Interviewer: The target is the putative plasmid stabilization protein ParE from Gammaproteobacteria.

Target sequence: MAAAKAKFTLSARADLAEIKCYSLEQWGPLQAKSYLHTIKQATELLAEQPRLGKARPDIKINAYSFPVKSHVIYYLAYPEYITVFAVLGESMLPKPHLETRLTN

Starting minibinder: MRIMSEKELLELLEKAEKKVKAGDPEGYDLFHELAVYLSQFFPPMTPETFRVVEEMLEKGKAGDERAKKYVLFHFRNAVESHLIARRRAQ

Computed backbone of the complex, before any changes:
Amino acid sequence: MAAAKAKFTLSARADLAEIKCYSLEQWGPLQAKSYLHTIKQATELLAEQPRLGKARPDIKINAYSFPVKSHVIYYLAYPEYITVFAVLGESMLPKPHLETRLTN
Amino acid sequence: MRIMSEKELLELLEKAEKKVKAGDPEGYDLFHELAVYLSQFFPPMTPETFRVVEEMLEKGKAGDERAKKYVLFHFRNAVESHLIARRRAQ
């Protein structure tokens, strides 16, 4: 049985770098590392069980969202992998911004 | 159904985690109890999502090590997310 994979868009990797910088500033390196590890564990779970997230057909037919701590992971589900396209704070995010990421 | 206090919810979570980590399959029954509770409160879980959770529990109870890892992560995250949402609704 092949292991499921989580892929990350350039925008999603930029989101994670931004989270790392903010977390380092607010909590220091140990807690920042733990927080990023938690997000990574969530992406691994979602790659195995993509339907665990909330369906977001308002964004795209195969899009889902999943909360982790103070952030929400946004991803596209495919048969054998997921593509994470955003990791954003729980504050509201306008739909057009997320759609722009999917068209690029 | 009675709303569990934060202390009661965390105690159930910790009890389930301890049993699963010790190899006691009854820990998965406690996680199922948590799943039923959480499915009703924030936001109500779709039947499809609930089946995914039950499948993970079944696999973990049957000895699947990846399922065990995912169960431990999932429920810790789900309880923490639930409590965050509860505090924000107050």

Every structure and outcome here reflects a computed picture of the interface rather than a measurement.

How does a mutant with Arg66Ser, Tyr70Trp and Phe73Trp in the binder's helix 4 fare?

Designer: It ranks far lower than the start, which remains the running best. Originally, Arg66 forms a salt bridge with target Glu48, Tyr70 lies against target Leu45 and Glu48, and Phe73 nestles among target Thr38, Gln41, Ala42 and Leu45. The mutant cannot be placed reliably, so lost charge pairing and crowding are only possible explanations.

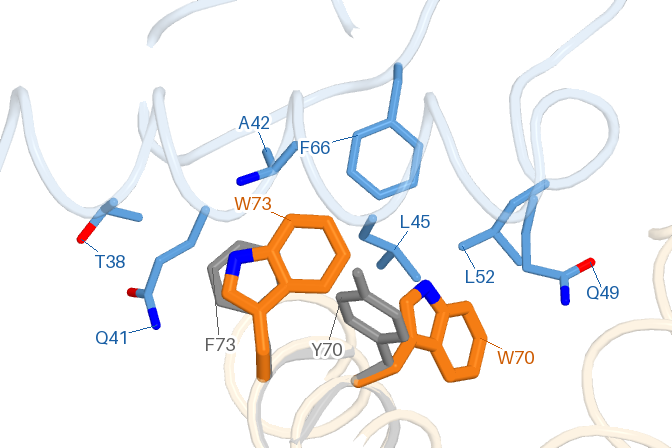
Phe73Trp and Tyr70Trp are overlaid on the earlier pose near target Thr38, Gln41, Ala42 and Leu45, with old side chains gray, new ones orange and target residues blue. The close-ups each come from a single predicted structure, whose polar contacts are dashed; the text counts only contacts that most of the models share.

Interviewer: What about Tyr70Leu with Phe73Tyr?

Designer: That mutant is predicted to bind far worse, and its position is uncertain. Both original rings touch target Leu45, so changing them together may unsettle that patch, though neither edit can be singled out.

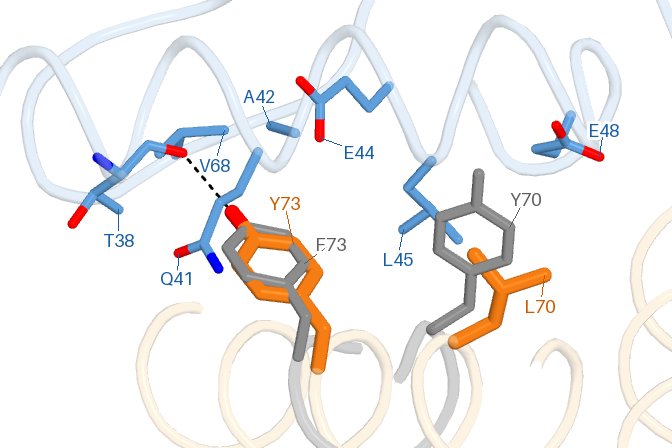
Phe73Tyr and Tyr70Leu appear beside target Thr38, Gln41, Leu45 and Glu48.

Interviewer: And Arg66Lys with Ala85Arg, both in helix 4?

Designer: This pair is predicted to bind more tightly and becomes the running best. Lys66 preserves the salt bridge to target Glu48. Where Ala85 has no steady partner, the long, positive arginine reaches target Pro67 and pairs with target Glu90, a plausible source of the gain.

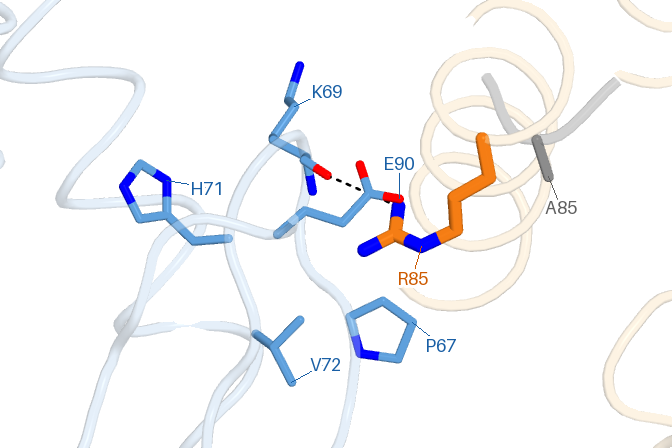
Ala85Arg is shown with target Pro67, Lys69, His71 and Glu90.

Interviewer: What do Tyr70Met and Ile84Val do in that helix?

Designer: The mutant ranks about level, so neither is kept. Methionine covers target Leu45 and Glu48 as tyrosine does, suggesting the ring is dispensable. Binder position 84 shifts from target Lys69 to Ser70, and binder Arg88 loses its salt bridge to target Glu90.

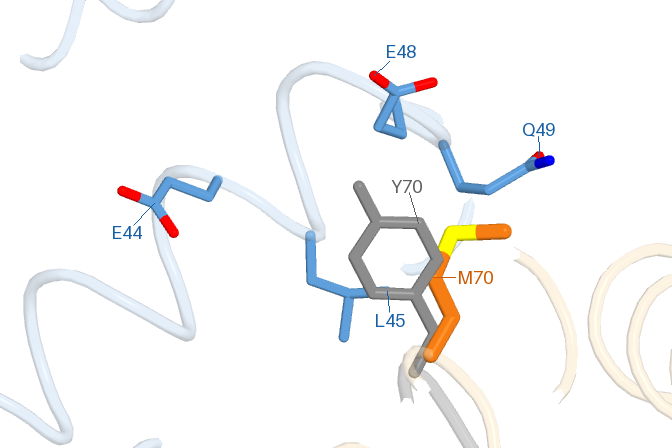
Tyr70Met sits near target Leu45 and Glu48.

Interviewer: How about Met56Glu in helix 3 with Lys66Glu?

Designer: It is far inferior by the score and is dropped. In the running best, Met56 rests on target Gln49 and Leu52, while Lys66 pairs with target Glu48. No dependable arrangement emerges for the mutant, but a charge beside leucine and an acid facing another acid could both be costly.

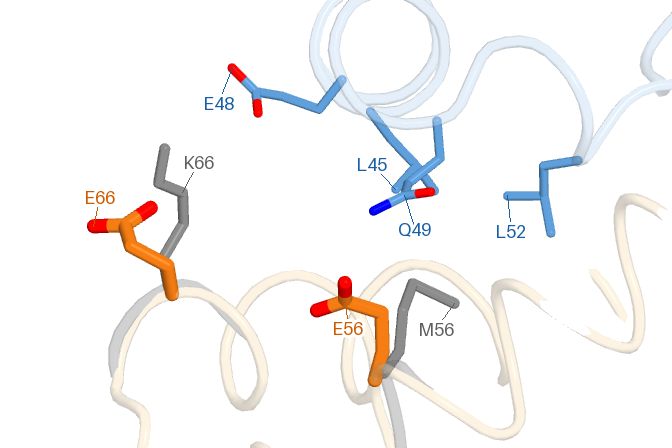
Met56Glu and Lys66Glu are superimposed on the earlier pose beside target Glu48, Gln49 and Leu52.

Interviewer: What happens with Ala78Met alone, in helix 4?

Designer: It is predicted to bind better and joins the running best. Alanine makes no lasting contact, whereas methionine reaches target Phe66 and Pro67, whose nonpolar rings probably suit its flexible, greasy side chain. Binder His74 also gains contact with target Phe66, and binder Arg85 adds a hydrogen bond to the backbone of target His71.

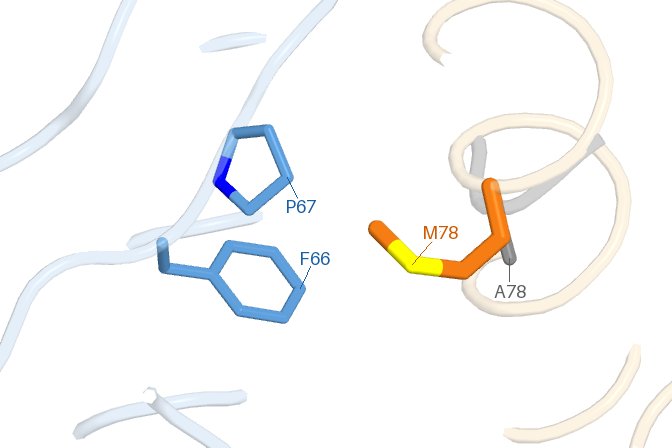
Ala78Met is drawn with target Phe66 and Pro67.

Interviewer: And Lys21Leu in helix 1 with His32Lys in helix 2?

Designer: Predicted binding is essentially unchanged, and the running best stands. Neither position engages the target before or after, although binder Phe42 picks up contact with target Pro67.

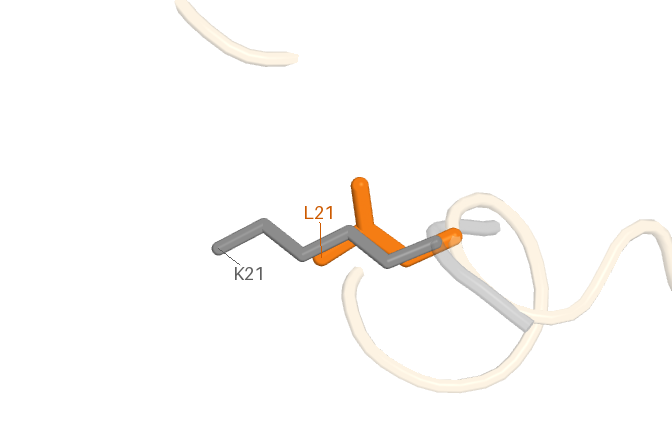
Lys21Leu is shown with no target residue near enough to draw.

Interviewer: What comes of Glu48Gln in the binder's helix 3 and Asn77Trp in helix 4?

Designer: The mutant is predicted to bind far more weakly and is set aside. Binder Glu48 ordinarily pairs with target Arg51, and Asn77 hydrogen-bonds to the backbone of target Pro67. Glutamine removes the charge, and tryptophan may be too bulky so close to the backbone, but there is no trustworthy pose to check this against.

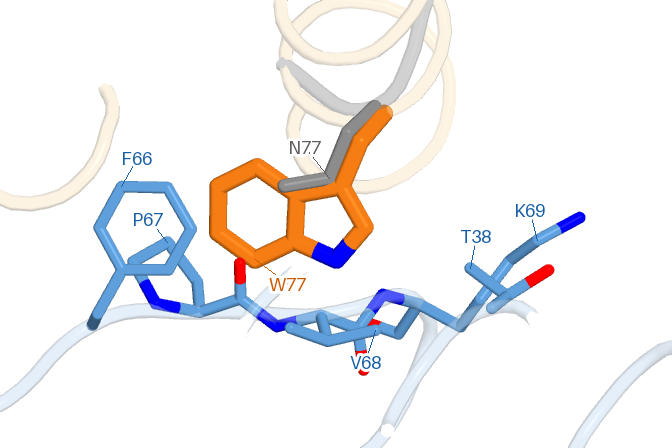
Asn77Trp is laid over the earlier pose near target Phe66, Pro67, Val68 and Lys69.

Interviewer: How do Tyr70Asn, Arg85Tyr and Arg88Pro fare along helix 4?

Designer: Together they rank lower and are not kept. Asn70 still touches target Leu45 and hydrogen-bonds to target Glu48. Tyr85 lies against target Pro67 and Glu90, but gives up arginine's bonds to the backbone of target Lys69 and His71. Pro88 has no steady contact, so both salt bridges to target Glu90 vanish. That loss may outweigh the new contacts, and proline may also strain the helix.

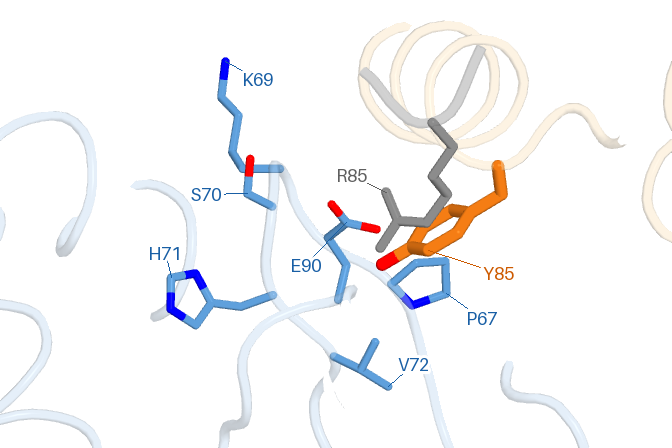
Arg85Tyr appears among target Pro67, Lys69, His71 and Glu90.

Interviewer: What about Phe73Leu by itself?

Designer: It is predicted to bind far worse, so phenylalanine stays. Leucine retains target Gln41 and Leu45 but no longer reaches Thr38 or Ala42, and binder Arg85 loses its bond to target His71. Being hydrophobic seems insufficient here without the reach of a ring.

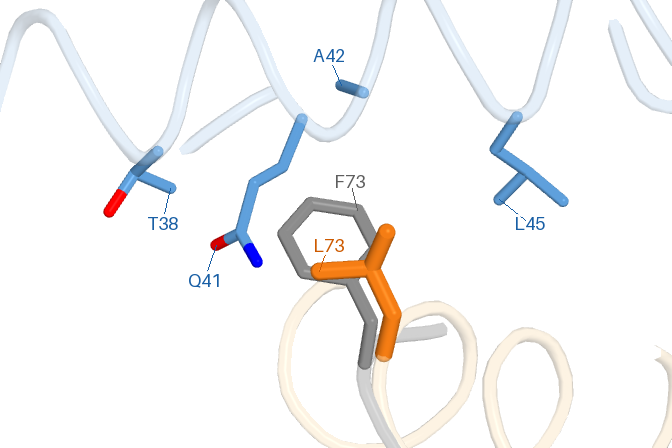
Phe73Leu faces target Thr38, Gln41, Ala42 and Leu45.

Interviewer: And Ile84Thr, Arg85Gln and Arg88Ser together?

Designer: This mutant ranks far lower and is discarded. Ile84's packing against target Lys69 gives way to a glancing touch of threonine on target Glu90. Neither Gln85 nor Ser88 holds a contact, removing the arginines' salt bridges and backbone bonds. Shorter, neutral side chains apparently cannot secure this target loop region.

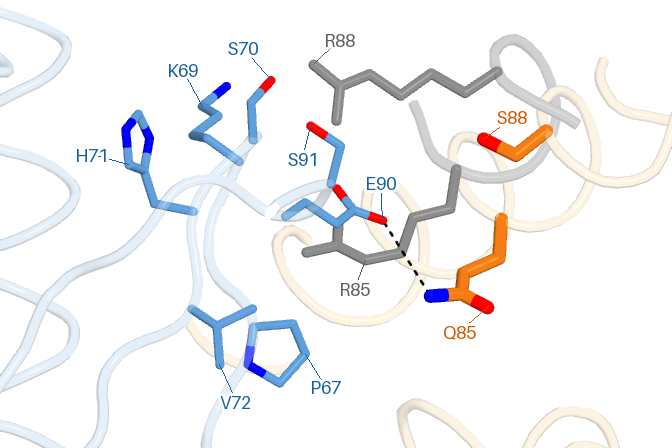
Arg85Gln and Arg88Ser are shown near target Lys69, His71 and Glu90.

Interviewer: What if the binder takes Glu48Asp and Lys66Ile?

Designer: By the score it is far inferior, leaving the running best as it is. The shorter Asp48 still forms a salt bridge with target Arg51 but no longer lies against it. Ile66 cannot replace lysine's pairing with target Glu48, and binder Arg85 loses its bond to target His71. Either edit could be responsible.

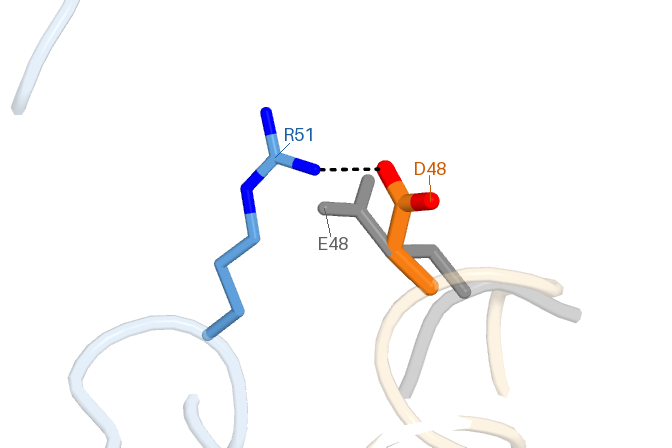
Binder Glu48Asp is drawn beside target Arg51.

Interviewer: How does Asn77Asp with Arg88Tyr do?

Designer: Predicted binding is far weaker, and both are dropped. The mutant has no convincing placement. Aspartate cannot donate asparagine's hydrogen bond to the backbone of target Pro67, and tyrosine lacks the charge to pair with target Glu90, so both may contribute.

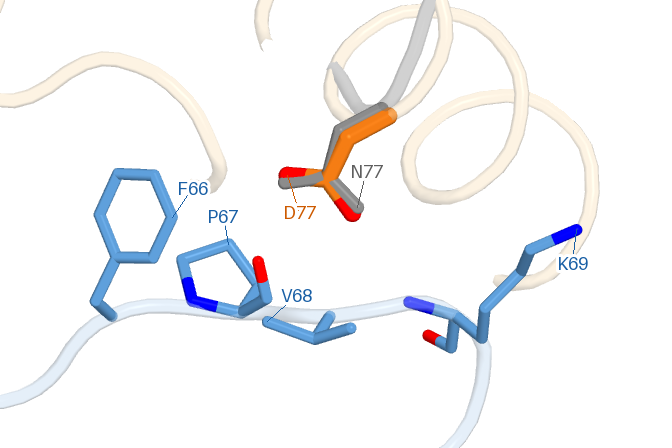
Asn77Asp is overlaid on the earlier pose beside target Pro67 and Lys69.

Interviewer: What about Tyr70Ser, His74Leu and His82Tyr, all in helix 4?

Designer: The mutant is superior by the score and becomes the running best. His74 touches target Leu45, Leu52 and Phe66; leucine keeps Leu45 and Phe66 and may suit that nonpolar patch better. Ser70 leaves target Glu48 and only grazes Leu45, while position 82 has no steady contact either way. Binder loop residues Phe42 and Pro44 now meet target Pro67, and binder Thr49 bonds to the backbone of target Leu52, though Arg85 loses its salt bridge. No single edit can take the credit.

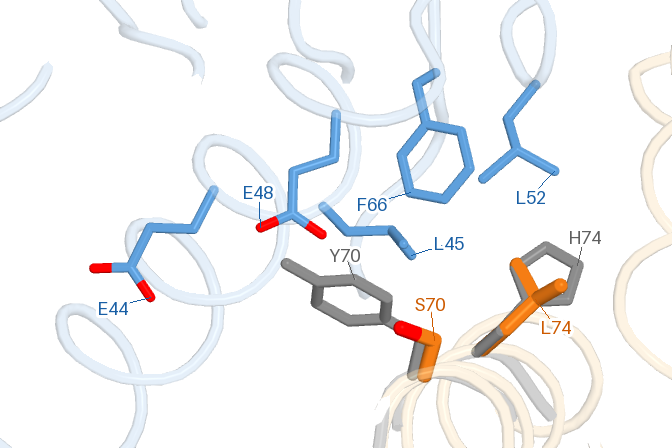
His74Leu and Tyr70Ser appear with target Leu45, Glu48, Leu52 and Phe66.

Interviewer: And Pro44Ser in that loop, Val52Glu in helix 3 and Leu74Tyr?

Designer: They rank about the same and are not carried forward. Ser44 keeps contact with target Pro67, Glu52 keeps target Arg51 and Leu52, and Tyr74 adds target Leu52 to leucine's contacts. Losses may offset the added packing: binder Glu48 gives up its salt bridge, and Thr49 its bond to the backbone of target Leu52.

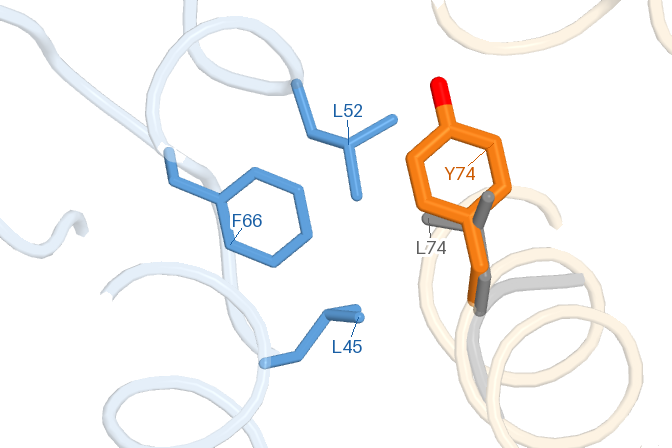
Leu74Tyr sits beside target Leu45, Leu52 and Phe66.

Interviewer: How does the binder fare with Glu48Gln, Phe73Tyr and Leu74Ile?

Designer: It is predicted to bind about equally well, so the running best holds. Gln48 touches target Arg51 without the salt bridge, and Ile74 trades target Phe66 for Leu52. Tyr73 keeps phenylalanine's contacts and adds a hydrogen bond to the backbone of target Thr38. Glu48Gln and Phe73Tyr are therefore tolerated here, suggesting their earlier setbacks depend on the accompanying edits or the surrounding sequence.

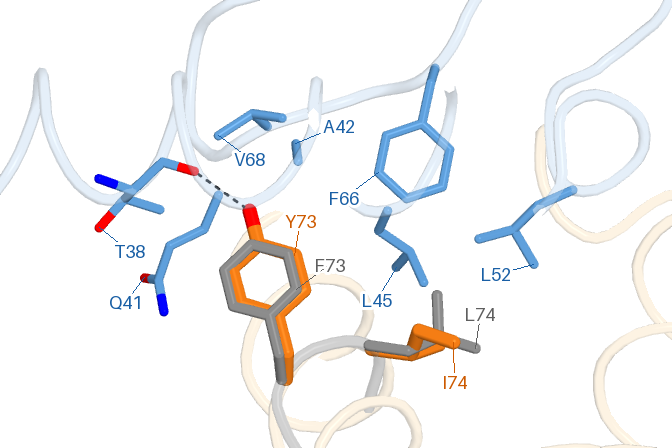
Phe73Tyr and Leu74Ile are shown with target Thr38, Leu45, Leu52 and Phe66.

Interviewer: Which design is best overall?

Designer: The one carrying Arg66Lys, Tyr70Ser, His74Leu, Ala78Met, His82Tyr and Ala85Arg. It ranks far higher than the start, and its interface is predicted with confidence.

Final sequence: MRIMSEKELLELLEKAEKKVKAGDPEGYDLFHELAVYLSQFFPPMTPETFRVVEEMLEKGKAGDEKAKKSVLFLFRNMVESYLIRRRRAQ

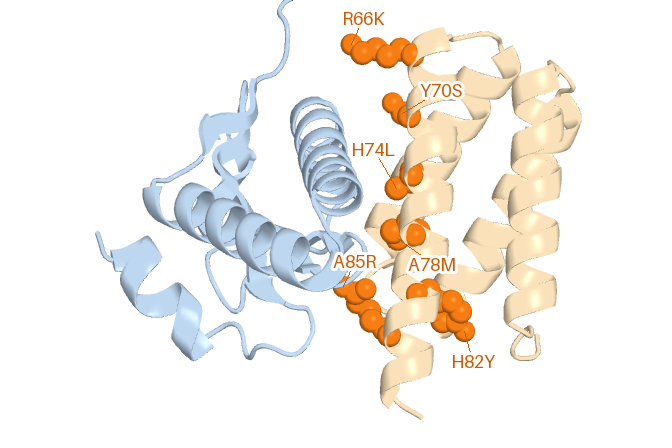
The whole final complex shows the target in pale blue and the binder in pale orange, with side chains changed from the start as orange spheres.

Interviewer: What does this target want from a binder?

Designer: The predictions favor a helix 4 with a nonpolar center and charged ends. Single edits give the clearest evidence: an aromatic ring at binder position 73 spanning target Thr38, Gln41, Ala42 and Leu45, and methionine at 78 reaching target Phe66. Binder Leu74 adjoins these, while position 70 can do without a ring.

Combined edits suggest keeping a positive residue at binder position 66 for target Glu48, asparagine at 77 for the backbone of target Pro67 and Lys69, and arginines at 85 and 88 around target Glu90, with Arg85 also bonding to the target backbone. Binder Glu80, Ser81 and Ile84 engage target Lys69, while binder Glu48, Thr49, Val52 and Met56 on helix 3 cover target Arg51 and Leu52.

The predictions disfavor leucine at binder position 73. With less certainty about each edit, they also disfavor removing the positive charge at 66, placing acids at 56 and 66 together, putting tryptophan or aspartate at 77, and replacing the arginines at 85 and 88 with neutral residues.